The target was indole-3-glycerol phosphate synthase (TrpC) from Aeropyrum pernix.

Target sequence: MRDSFLQKAIASAKDRTSLLEEIAGNCSPKPGRPSLSSSIREWVYRVGGAVIAEYKRCSPSAGAISTLDPVSYVQATRDASAAYSVLTEPNWFCGSIELIPYFARYKPVLAKDFIVSETQIRIAACMGASAALLIMEALTPRELQELAAAASRYGVEVLVETPDASHAVEASRLAPGSIIGVNSRDLKTLRVDYEAMLREVSKAREQLPGEVILVAESGIDSPDKALKAFKAGAQAILVGTAFMKNPQLREKILAELLQIP

Starting antibody Fv, numbered sequentially along each chain: VH: EVQLVQSGAEVKKPGESLKISCKGSGYSFTDYWIEWVRQMPGKGLEWMGDIDPDYDWTKYEKNFKGQVTISADKSISTAYLQWSSLKASDTAMYYCARGTYWWSSPEYAFDIWGQGTLVTVSS VL: EIVLTQSPGTLSLSPGERATLSCRSSMSFEFDEGYTYLHWYQQKPGQAPRLLIYKVSNRFSGIPDRFSGSGSGTDFTLTISRLEPEDFAVYYCMQGYHYPLTFGGGTKVEIK

A model of the two together, with the target as the first chain:
């Protein structure tokens, strides 16, 4: 039986967590970490939407995406970004927990990894992360609840990544107070389905209370797609590869967002 | 030799059900997607949907969703395309093809095709 | 949905001539993760399609070197440097990365 990419990533995360527990010891979360949800709400109030800029050097399908260093990326993006998403997964995304401080100095950081233990959440917070990603498709309902509770104990917010509106509603119920993501990337194939993501964001917006923050993920590679995601009901968009590859696109999306009344 | 062999031509009437098959051989059937492609008489190729036969994950093009069912039986290396009630507009050639993943060349392409199953629906 | 527009619809040529087939995408693939997953297939009368070129420019196993592909962004080309009698067929481009997967309308290469 062939292991899916997700199954391989989960297994790797379990192995990495065991080593991190041995090396990191009992570090404590950094004090004064800013709130991801507050930053998103601030941008929504001021300009009608928020951008989470993702720093991602590699991906499973692409291999190397960019050699752009963290400092240069921050210089290009911080003025119009509400937050950063920082890949910490080393095997397929070329990430590291050591990248977090470069971004946390300026904006709230979402630690983006295959999180399977509360140790990963604690260590991300030790490095300055404000939030952690939980992938609904990678976790049982009980595991999702337990990890969200652990995040709360460490003062870490959660973004729960979901494939559709029904899972978004369920995730909000299982992990109250979480930020909810709808991902256009199929975790089985790594293909992108932007139009399905728009429909599912719209459905989720109709079914979720207005105070629940919705994030549209993957497949946003133009200003038009960004504006459509906000119109569909997302409060934030999460943009990775397009920002890493295309300085002009990065500038266009951020500039158009700043001009929205 | 790596092959996809489809079931034979079908002549049906509107309202009848139909299940056509696509059997893979010469490779590990569960390591690849099976893609379904329609070609209406004199027309081009249309992607209908696909299945991962290891996990039974399916994806459908929007106009085919709810109109056909894609399934697989990995124990016999066979994928299926099924109608519960055929229409005259379902008259077409139906191909299955093997779809690859991002880690296997030719990435995201359809590298092996079945011979096609002609379905004719007329009263 | 990504629309792939092929031109010309029909290309009438003699054996030995150079064929140039165009595929234009409604959206740019320049910023996709990884490669551009734009592929070319050949379909001879009464036969199933077969893969010719994958990822814009890579010849599939067993495909003669007279077939080549090029392009980026929204504009892609299949070139047959010197047509052989067996090359008179319909050619389709396809994008394999964005759901739904889509084919171009095809270009028929026929004998003049």
């Amino acid at each position: 039986m062939r292991d899916s990419f997700l199954q391989k990533a989960i297994a790797s995360a379990k192995d990495r967590t065991s080593l991190l527990e041995e090396i990191a010891g009992n570090c404590s979360p950094k004090p004064g970490r800013p709130s991801l949800s507050s930053s998103i709400r601030e941008w929504v109030y001021r300009v009608g939407g928020a951008v989470i800029a993702e720093y991602k050097r590699c991906s499973p399908s692409a291999g190397a995406i960019s050699t752009l260093d963290p400092v240069s990326y921050v210089q290009a993006t911080r003025d119009a970004s509400a937050a950063y998403s920082v890949l910490t997964e080393p095997n397929w995304f070329c990430g590291s927990i050591e990248l977090i401080p470069y971004f946390a100095r300026y904006k709230p950081v979402l630690a983006k990894d295959f999180i399977v233990s509360e140790t990963q959440i604690r260590i991300a917070a030790c490095m300055g992360a404000s939030a952690a990603l939980l992938i609904m498709e990678a976790l049982t309902p009980r595991e999702l609840q337990e990890l969200a509770a652990a995040a709360s104990r460490y003062g870490v917010e959660v973004l729960v990544e979901t494939p559709d509106a029904s899972h978004a509603v369920e995730a909000s119920r299982l992990a109250p107070g979480s930020i909810i993501g709808v991902n256009s990337r199929d975790l089985k194939t790594l293909r992108v389905d932007y139009e399905a993501m728009l429909r599912e964001v719209s459905k989720a917006r109709e079914q979720l209370p207005g105070e629940v923050i919705l994030v549209a993920e993957s497949g946003i590679d133009s200003p038009d797609k960004a504006l459509k995601a906000f119109k569909a009901g997302a409060q934030a968009i999460l943009v990775g590869t397009a920002f890493m590859k295309n300085p002009q696109l990065r500038e266009k999306i951020l500039a158009e967002l700043l001009q929205i009344p | 030799e790596v092959q996809l062999v489809q079931s034979g031509a079908e002549v049906k009437k509107p309202g009848e059900s139909l299940k056509i098959s696509c059997k893979g051989s010469g490779y590990s059937f569960t390591d690849y997607w099976i893609e379904w492609v329609r070609q209406m008489p004199g027309k081009g190729l249309e992607w209908m949907g696909d299945i991962d036969p290891d996990y039974d994950w399916t994806k459908y093009e929007k106009n085919f969703k709810g109109q056909v069912t894609i399934s697989a039986d990995k124990s016999i290396s066979t994928a299926y395309l099924q109608w519960s009630s055929l229409k005259a507009s379902d008259t077409a050639m139906y191909y299955c093809a093997r779809g690859t993943y991002w880690w296997s060349s030719p990435e995201y392409a359809f590298d092996i095709w079945g011979q096609g199953t002609l379905v004719t629906v007329s009263s | 949905e990504i629309v792939l527009t092929q031109s010309p619809g029909t290309l009438s040529l003699s054996p030995g001539e150079r064929a140039t087939l165009s595929c234009r995408s409604s959206m740019s693939f320049e910023f996709d993760e990884g490669y551009t997953y734009l592929h070319w297939y050949q379909q001879k009368p009464g036969q199933a399609p077969r893969l010719l070129i994958y990822k814009v420019s890579n010849r599939f196993s067993g495909i003669p070197d007279r077939f080549s592909g090029s392009g980026s962004g929204t504009d892609f080309t299949l070139t047959i440097s010197r047509l052989e009698p067996e090359d008179f067929a319909v050619y389709y481009c396809m994008q394999g990365y964005h759901y739904p997967l889509t084919f171009g309308g095809g270009t028929k290469v026929e004998i003049k």

Every structure and every verdict on binding here came from a computed prediction, and none from a measurement.

## Design 1: heavy-chain position 57

According to the structural model, heavy-chain Trp57Asp left binding essentially unaffected. In CDR-H2, the tryptophan had rested against target Lys188, whereas the aspartate sat near target Asp186, a like charge. That looked unfavorable, but heavy-chain Tyr55 took up packing on Lys188 and heavy-chain Asp31 gained a salt bridge to target Arg2, which may have compensated. The starting antibody remained the baseline.

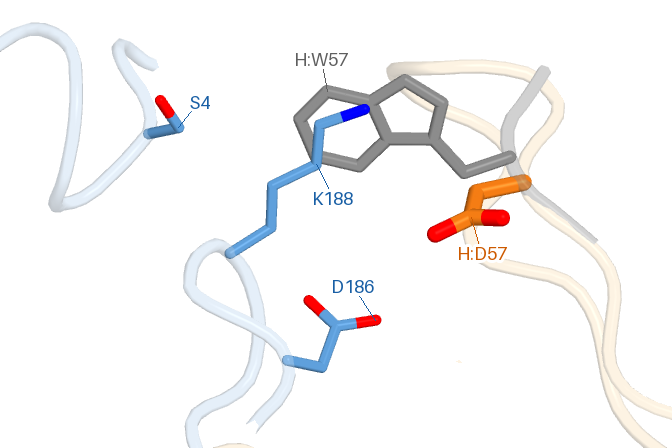
Heavy-chain Trp57Asp, with the old side chain in gray, the new one in orange, and target Ser4, Asp186 and Lys188 in blue. Throughout, dashed lines are the polar contacts of just the one model drawn; the discussion ignores those that don't recur across predictions.

## Design 2: heavy-chain position 54

Set against the baseline, heavy-chain Asp54Gln was about equal in predicted binding. This CDR-H2 aspartate had only grazed target Met1 and Arg2, and the longer glutamine packed against Met1. Heavy-chain Tyr55 added hydrogen bonds to target Asp3, while heavy-chain Glu35 lost its salt bridge to target Arg191. The gains and losses apparently balanced, and the change was dropped.

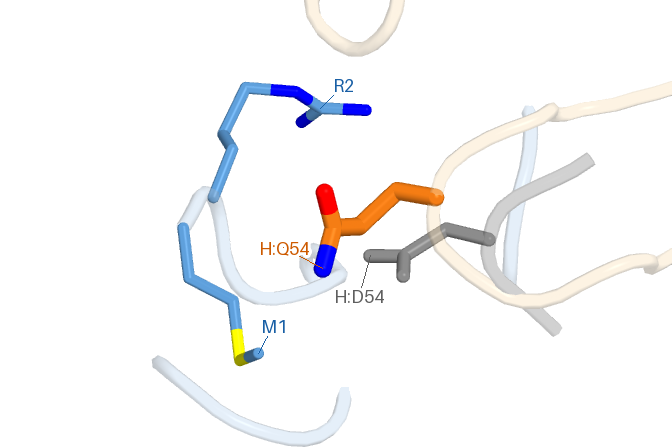
Heavy-chain Asp54Gln beside target Met1 and Arg2.

## Design 3: heavy-chain position 103

With heavy-chain Trp103Asp, predicted recognition of the target was greatly improved over the baseline. For all its bulk, the CDR-H3 tryptophan had made little contact with target Arg2. The aspartate formed salt bridges with both Arg2 and Lys8, suggesting that the target's basic N-terminal segment was better served here by a charge than by a ring. Arg2 gave up its bonds to heavy-chain Thr30 and Asp52 in the exchange. This design became the baseline.

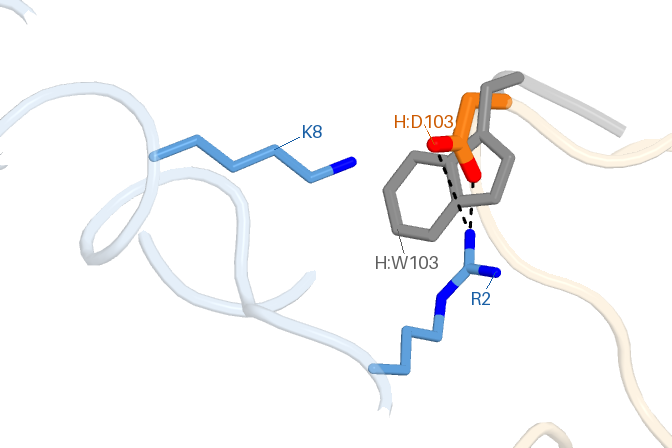
Heavy-chain Trp103Asp with target Arg2 and Lys8.

## Design 4: light-chain position 96

Light-chain Gly96Glu was predicted to be strongly affinity-reducing. The backbone of this CDR-L3 glycine had hydrogen-bonded to target Arg191, and with glutamate the antibody could not be placed reliably on the target. An acid might have seemed a natural partner for arginine, but Arg191 was already surrounded by heavy-chain Tyr108 and light-chain Tyr99 and Leu101. There was probably no room for another side chain, and glycine stayed.

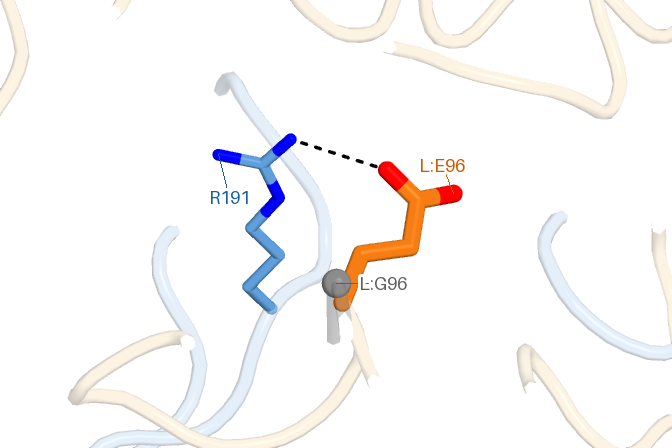
Light-chain Gly96Glu and target Arg191.

## Design 5: heavy-chain positions 57 and 103

Heavy-chain Trp57Met + Asp103Gln was expected to bind far more poorly than the baseline. The tryptophan had lain against target Ser4 and Lys188, while methionine merely brushed target Asp186. Glutamine replaced the salt bridges to target Arg2 and Lys8 with a hydrogen bond to Lys8. Since position 57 had tolerated losing its ring in design 1, the missing charge was the likelier cause, although the two changes were not separated. Neither was kept.

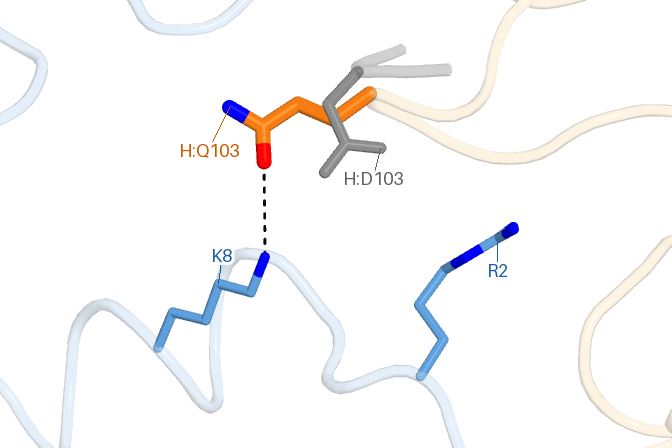
Heavy-chain Asp103Gln with target Arg2 and Lys8.

## Design 6: light-chain positions 31 and 33

The computed outcome of light-chain Phe31Ile + Glu33Lys was a large loss in engagement of the target. In CDR-L1, Phe31 had covered target Asp221, Ala242, Lys245 and Asn246. Glu33 had formed salt bridges with target Lys56 and Arg185 and a hydrogen bond with target Thr241.

The new complex was too uncertain for its contacts to be read. A lysine facing two basic residues would plausibly have been repelled, and losing the aromatic ring may have added to the damage. The baseline stood.

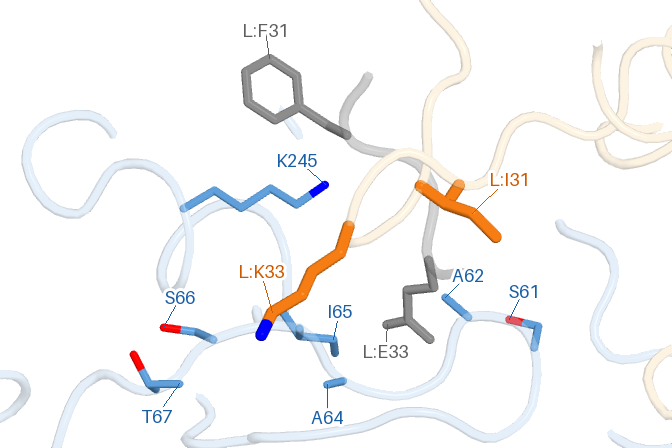
Light-chain Phe31Ile + Glu33Lys, with the old binder laid onto the new pose and target Ser61, Ala62, Ile65 and Lys245 among the residues drawn.

## Design 7: heavy-chain 101 and light-chain 31

In the model, heavy-chain Tyr101Gln + light-chain Phe31His left binding about where it was. Position 101, in CDR-H3, shifted its packing from target Arg2 to target Thr189. The smaller histidine kept contact with target Asp221 but let go of Ala242, Lys245 and Asn246. Heavy-chain Glu35 and Asp50 also lost their salt bridges to target Arg191, while new contacts appeared at target Met1 and Ser59. The contacts did not readily explain why those losses cost so little. Neither change was carried forward.

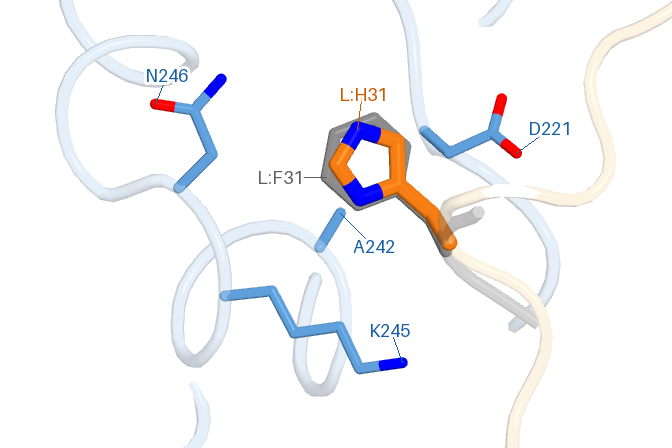
Light-chain Phe31His with target Asp221, Ala242, Lys245 and Asn246.

## Design 8: light-chain positions 27 and 31

Compared with the baseline, light-chain Met27Gln + Phe31Tyr was superior in predicted binding. Methionine had scarcely reached target Lys225, whereas glutamine hydrogen-bonded to it. Tyrosine preserved the phenylalanine's packing on target Asp221, Ala242, Lys245 and Asn246 and added a hydrogen bond to Asn246. Each CDR-L1 change thus gave a polar target residue a partner, and either or both could have produced the gain. Both entered the baseline.

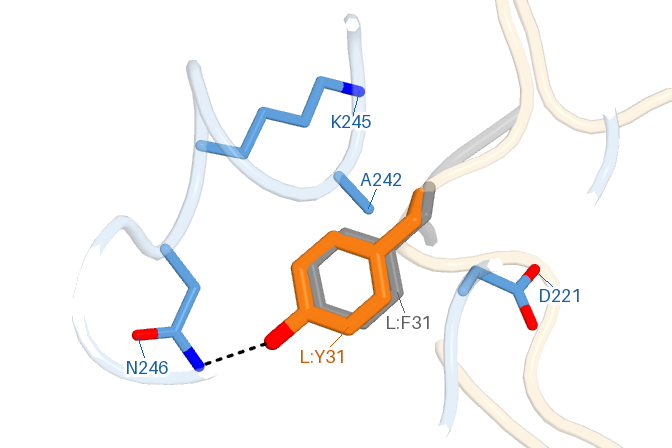
Light-chain Phe31Tyr with target Asp221, Ala242, Lys245 and Asn246.

## Design 9: heavy-chain 57 and 101, light-chain 35

With heavy-chain Trp57Asn + heavy-chain Tyr101Asp + light-chain Tyr35Gln, modelled recognition was slightly poorer than in the baseline. Asparagine abandoned the packing on target Lys188 and only skimmed target Asp186. Position 101 traded packing on target Arg2 for a salt bridge to it, and light-chain position 35 remained marginal near target Ser61.

Heavy-chain Asp103 already offered Arg2 an acid, so another may have added too little to offset the lost packing, including that of heavy-chain Trp102 on Ser61. The changes were set aside.

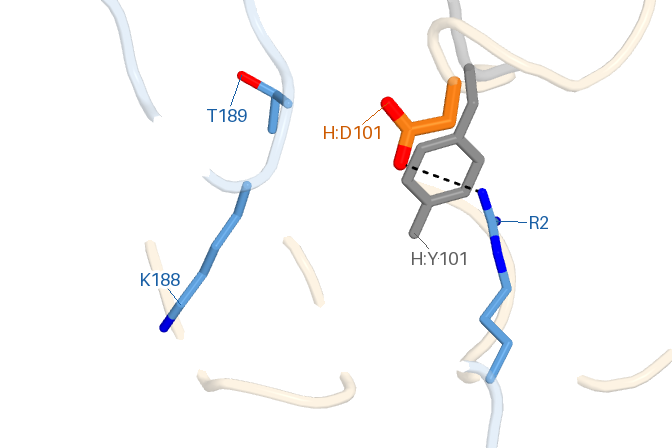
Heavy-chain Tyr101Asp with target Arg2, Lys188 and Thr189.

## Design 10: heavy-chain 57 and light-chain 96

Heavy-chain Trp57Asp + light-chain Gly96Lys was computed to be strongly affinity-reducing. The old residues had supplied packing on target Lys188 and a backbone hydrogen bond to target Arg191, and no dependable arrangement emerged for their replacements. Trp57Asp alone had been neutral in the starting antibody, which pointed to position 96. Both an acid and a base there had now accompanied large losses, consistent with crowding more than with charge. The baseline was retained.

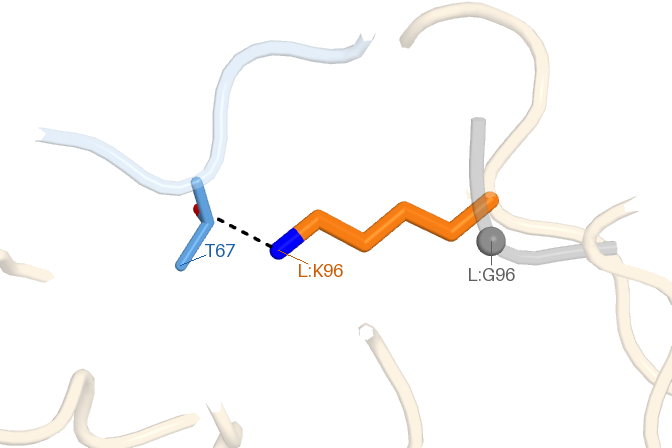
Light-chain Gly96Lys and target Thr67, with the old binder laid onto the new pose.

## Design 11: heavy-chain positions 50, 55 and 57

Heavy-chain Asp50Glu + Tyr55Asp + Trp57Tyr made a better predicted binder than the baseline. Glu50 kept the salt bridge to target Arg191. Position 55 exchanged a hydrogen bond to the backbone of target Arg2 for a salt bridge with target Lys188. Tyr57 still lay against Lys188, and it also packed against and hydrogen-bonded to target Asp186.

Heavy-chain Trp33 and Asp52 closed in on Lys188 too, the latter with another salt bridge. Rings along the lysine's aliphatic stem and acids at its tip offered a plausible explanation, though no single change could be credited. All three joined the baseline.

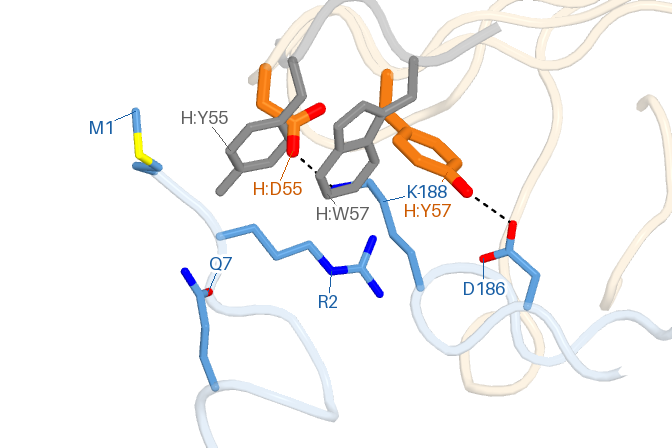
Heavy-chain Tyr55Asp + Trp57Tyr with target Met1, Arg2, Gln7, Asp186 and Lys188.

## Design 12: heavy-chain 59, light-chain 97 and 98

For heavy-chain Lys59His + light-chain Tyr97Asp + light-chain His98Tyr, the predicted outcome was a loss of engagement. Histidine forfeited the CDR-H2 salt bridge to target Asp186 and hardly met target Asp193. In CDR-L3, Asp97 kept the backbone hydrogen bond to target Val192 but lost the tyrosine's packing there and its hydrogen bond to target Arg185. Light-chain Tyr98 made fuller contact with Val192 than histidine had, apparently without making up the difference. None of these changes was adopted.

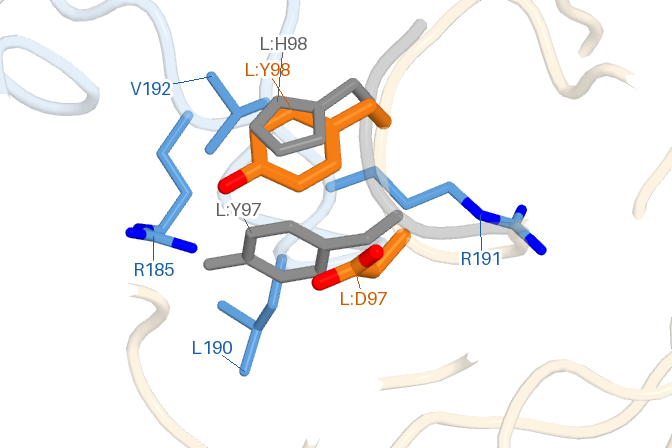
Light-chain Tyr97Asp + His98Tyr with target Arg185, Leu190, Arg191 and Val192.

## Design 13: heavy-chain 59 and light-chain 97

According to the model, heavy-chain Lys59Asn + light-chain Tyr97Gln had no appreciable effect on binding. The salt bridge to target Asp186 disappeared again, as did the tyrosine's hydrogen bond to target Arg185 and packing on target Val192, while the backbone bond to Val192 survived. Those losses alone therefore seemed insufficient to explain design 12. The particular replacements may have mattered, or a new salt bridge from heavy-chain Asp31 to target Arg2 may have compensated here. The baseline did not change.

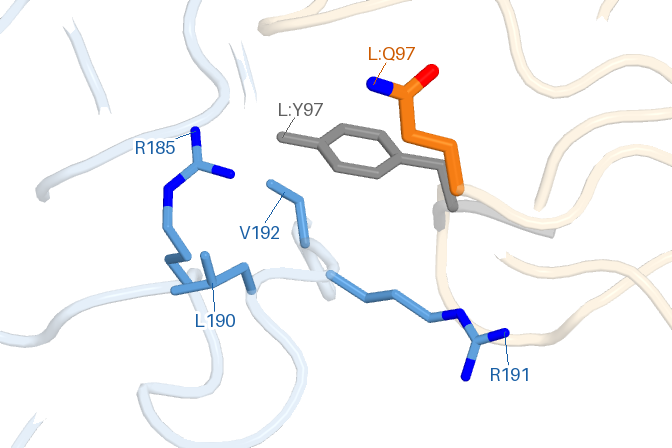
Light-chain Tyr97Gln with target Arg185, Leu190, Arg191 and Val192.

## Design 14: heavy-chain 55 and 59, light-chain 34

Against the baseline, heavy-chain Asp55Glu + heavy-chain Lys59Tyr + light-chain Gly34Ile was inferior in computed binding. Glu55 still paired with target Lys188, and Tyr59 replaced the salt bridge to target Asp186 with a hydrogen bond to target Asp193. In CDR-L1, isoleucine settled onto target Ala62, Ala64 and Ile65, a loop that glycine had only grazed.

However, heavy-chain Trp33 and Asp52 both lost their hold on Lys188. Loosening that cluster may have cost more than the added packing returned, and the changes were dropped.

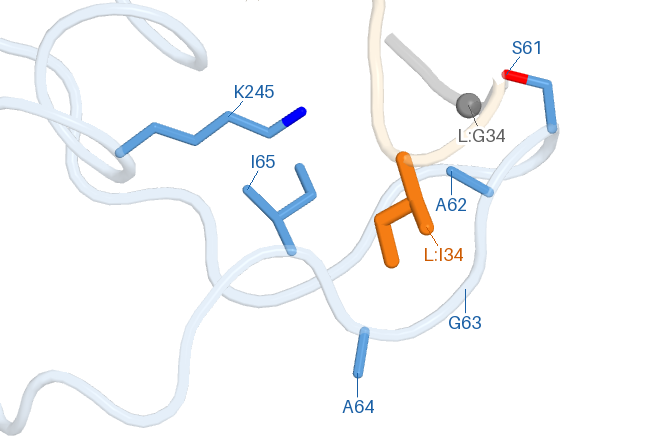
Light-chain Gly34Ile with target Ser61 through Ile65 and Lys245.

## The final design and what the predictions favored

Design 11 was the best overall, with far better predicted binding than the start. It carried heavy-chain Asp50Glu + Tyr55Asp + Trp57Tyr + Trp103Asp and light-chain Met27Gln + Phe31Tyr.

Final sequence: VH: EVQLVQSGAEVKKPGESLKISCKGSGYSFTDYWIEWVRQMPGKGLEWMGEIDPDDDYTKYEKNFKGQVTISADKSISTAYLQWSSLKASDTAMYYCARGTYWDSSPEYAFDIWGQGTLVTVSS VL: EIVLTQSPGTLSLSPGERATLSCRSSQSFEYDEGYTYLHWYQQKPGQAPRLLIYKVSNRFSGIPDRFSGSGSGTDFTLTISRLEPEDFAVYYCMQGYHYPLTFGGGTKVEIK

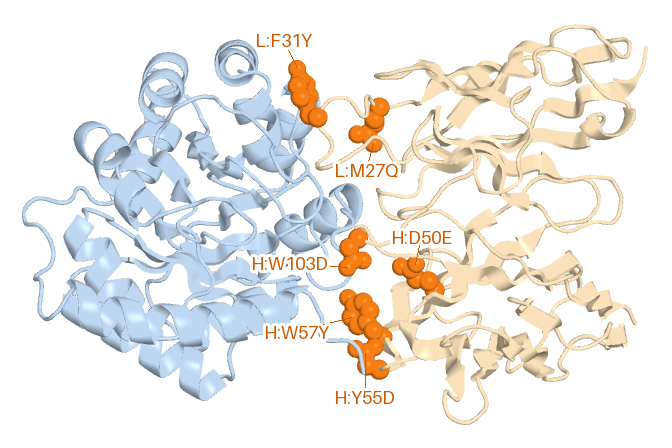
The whole final complex, with the target in pale blue, the binder in pale orange, and side chains that differ from the start as orange spheres.

The predictions favored well-placed acids against the target's basic residues, supported by aromatic packing. The clearest case was heavy-chain Asp103 facing target Arg2, the only gain traced to a single change. Around target Lys188 and Asp186, they favored heavy-chain aspartates at 52 and 55 together with Trp33 and Tyr57. On the light chain, the preferred combination had Gln27 at target Lys225, Tyr31 at target Asn246, and Glu33 between target Lys56 and Arg185. Target Arg191 was held by heavy-chain Glu50 and Tyr108 and by light-chain Tyr99, Leu101 and the Gly96 backbone.

Heavy-chain positions 54, 59 and 101 and light-chain position 97 accepted neutral amides in some designs, without predicted benefit. The models argued against a long side chain at light-chain 96. With less certainty, because the changes came in groups, they also argued against neutralizing heavy-chain 103, reversing the charge at light-chain 33 while removing the ring at 31, and adding peripheral packing at the expense of the cluster around target Lys188.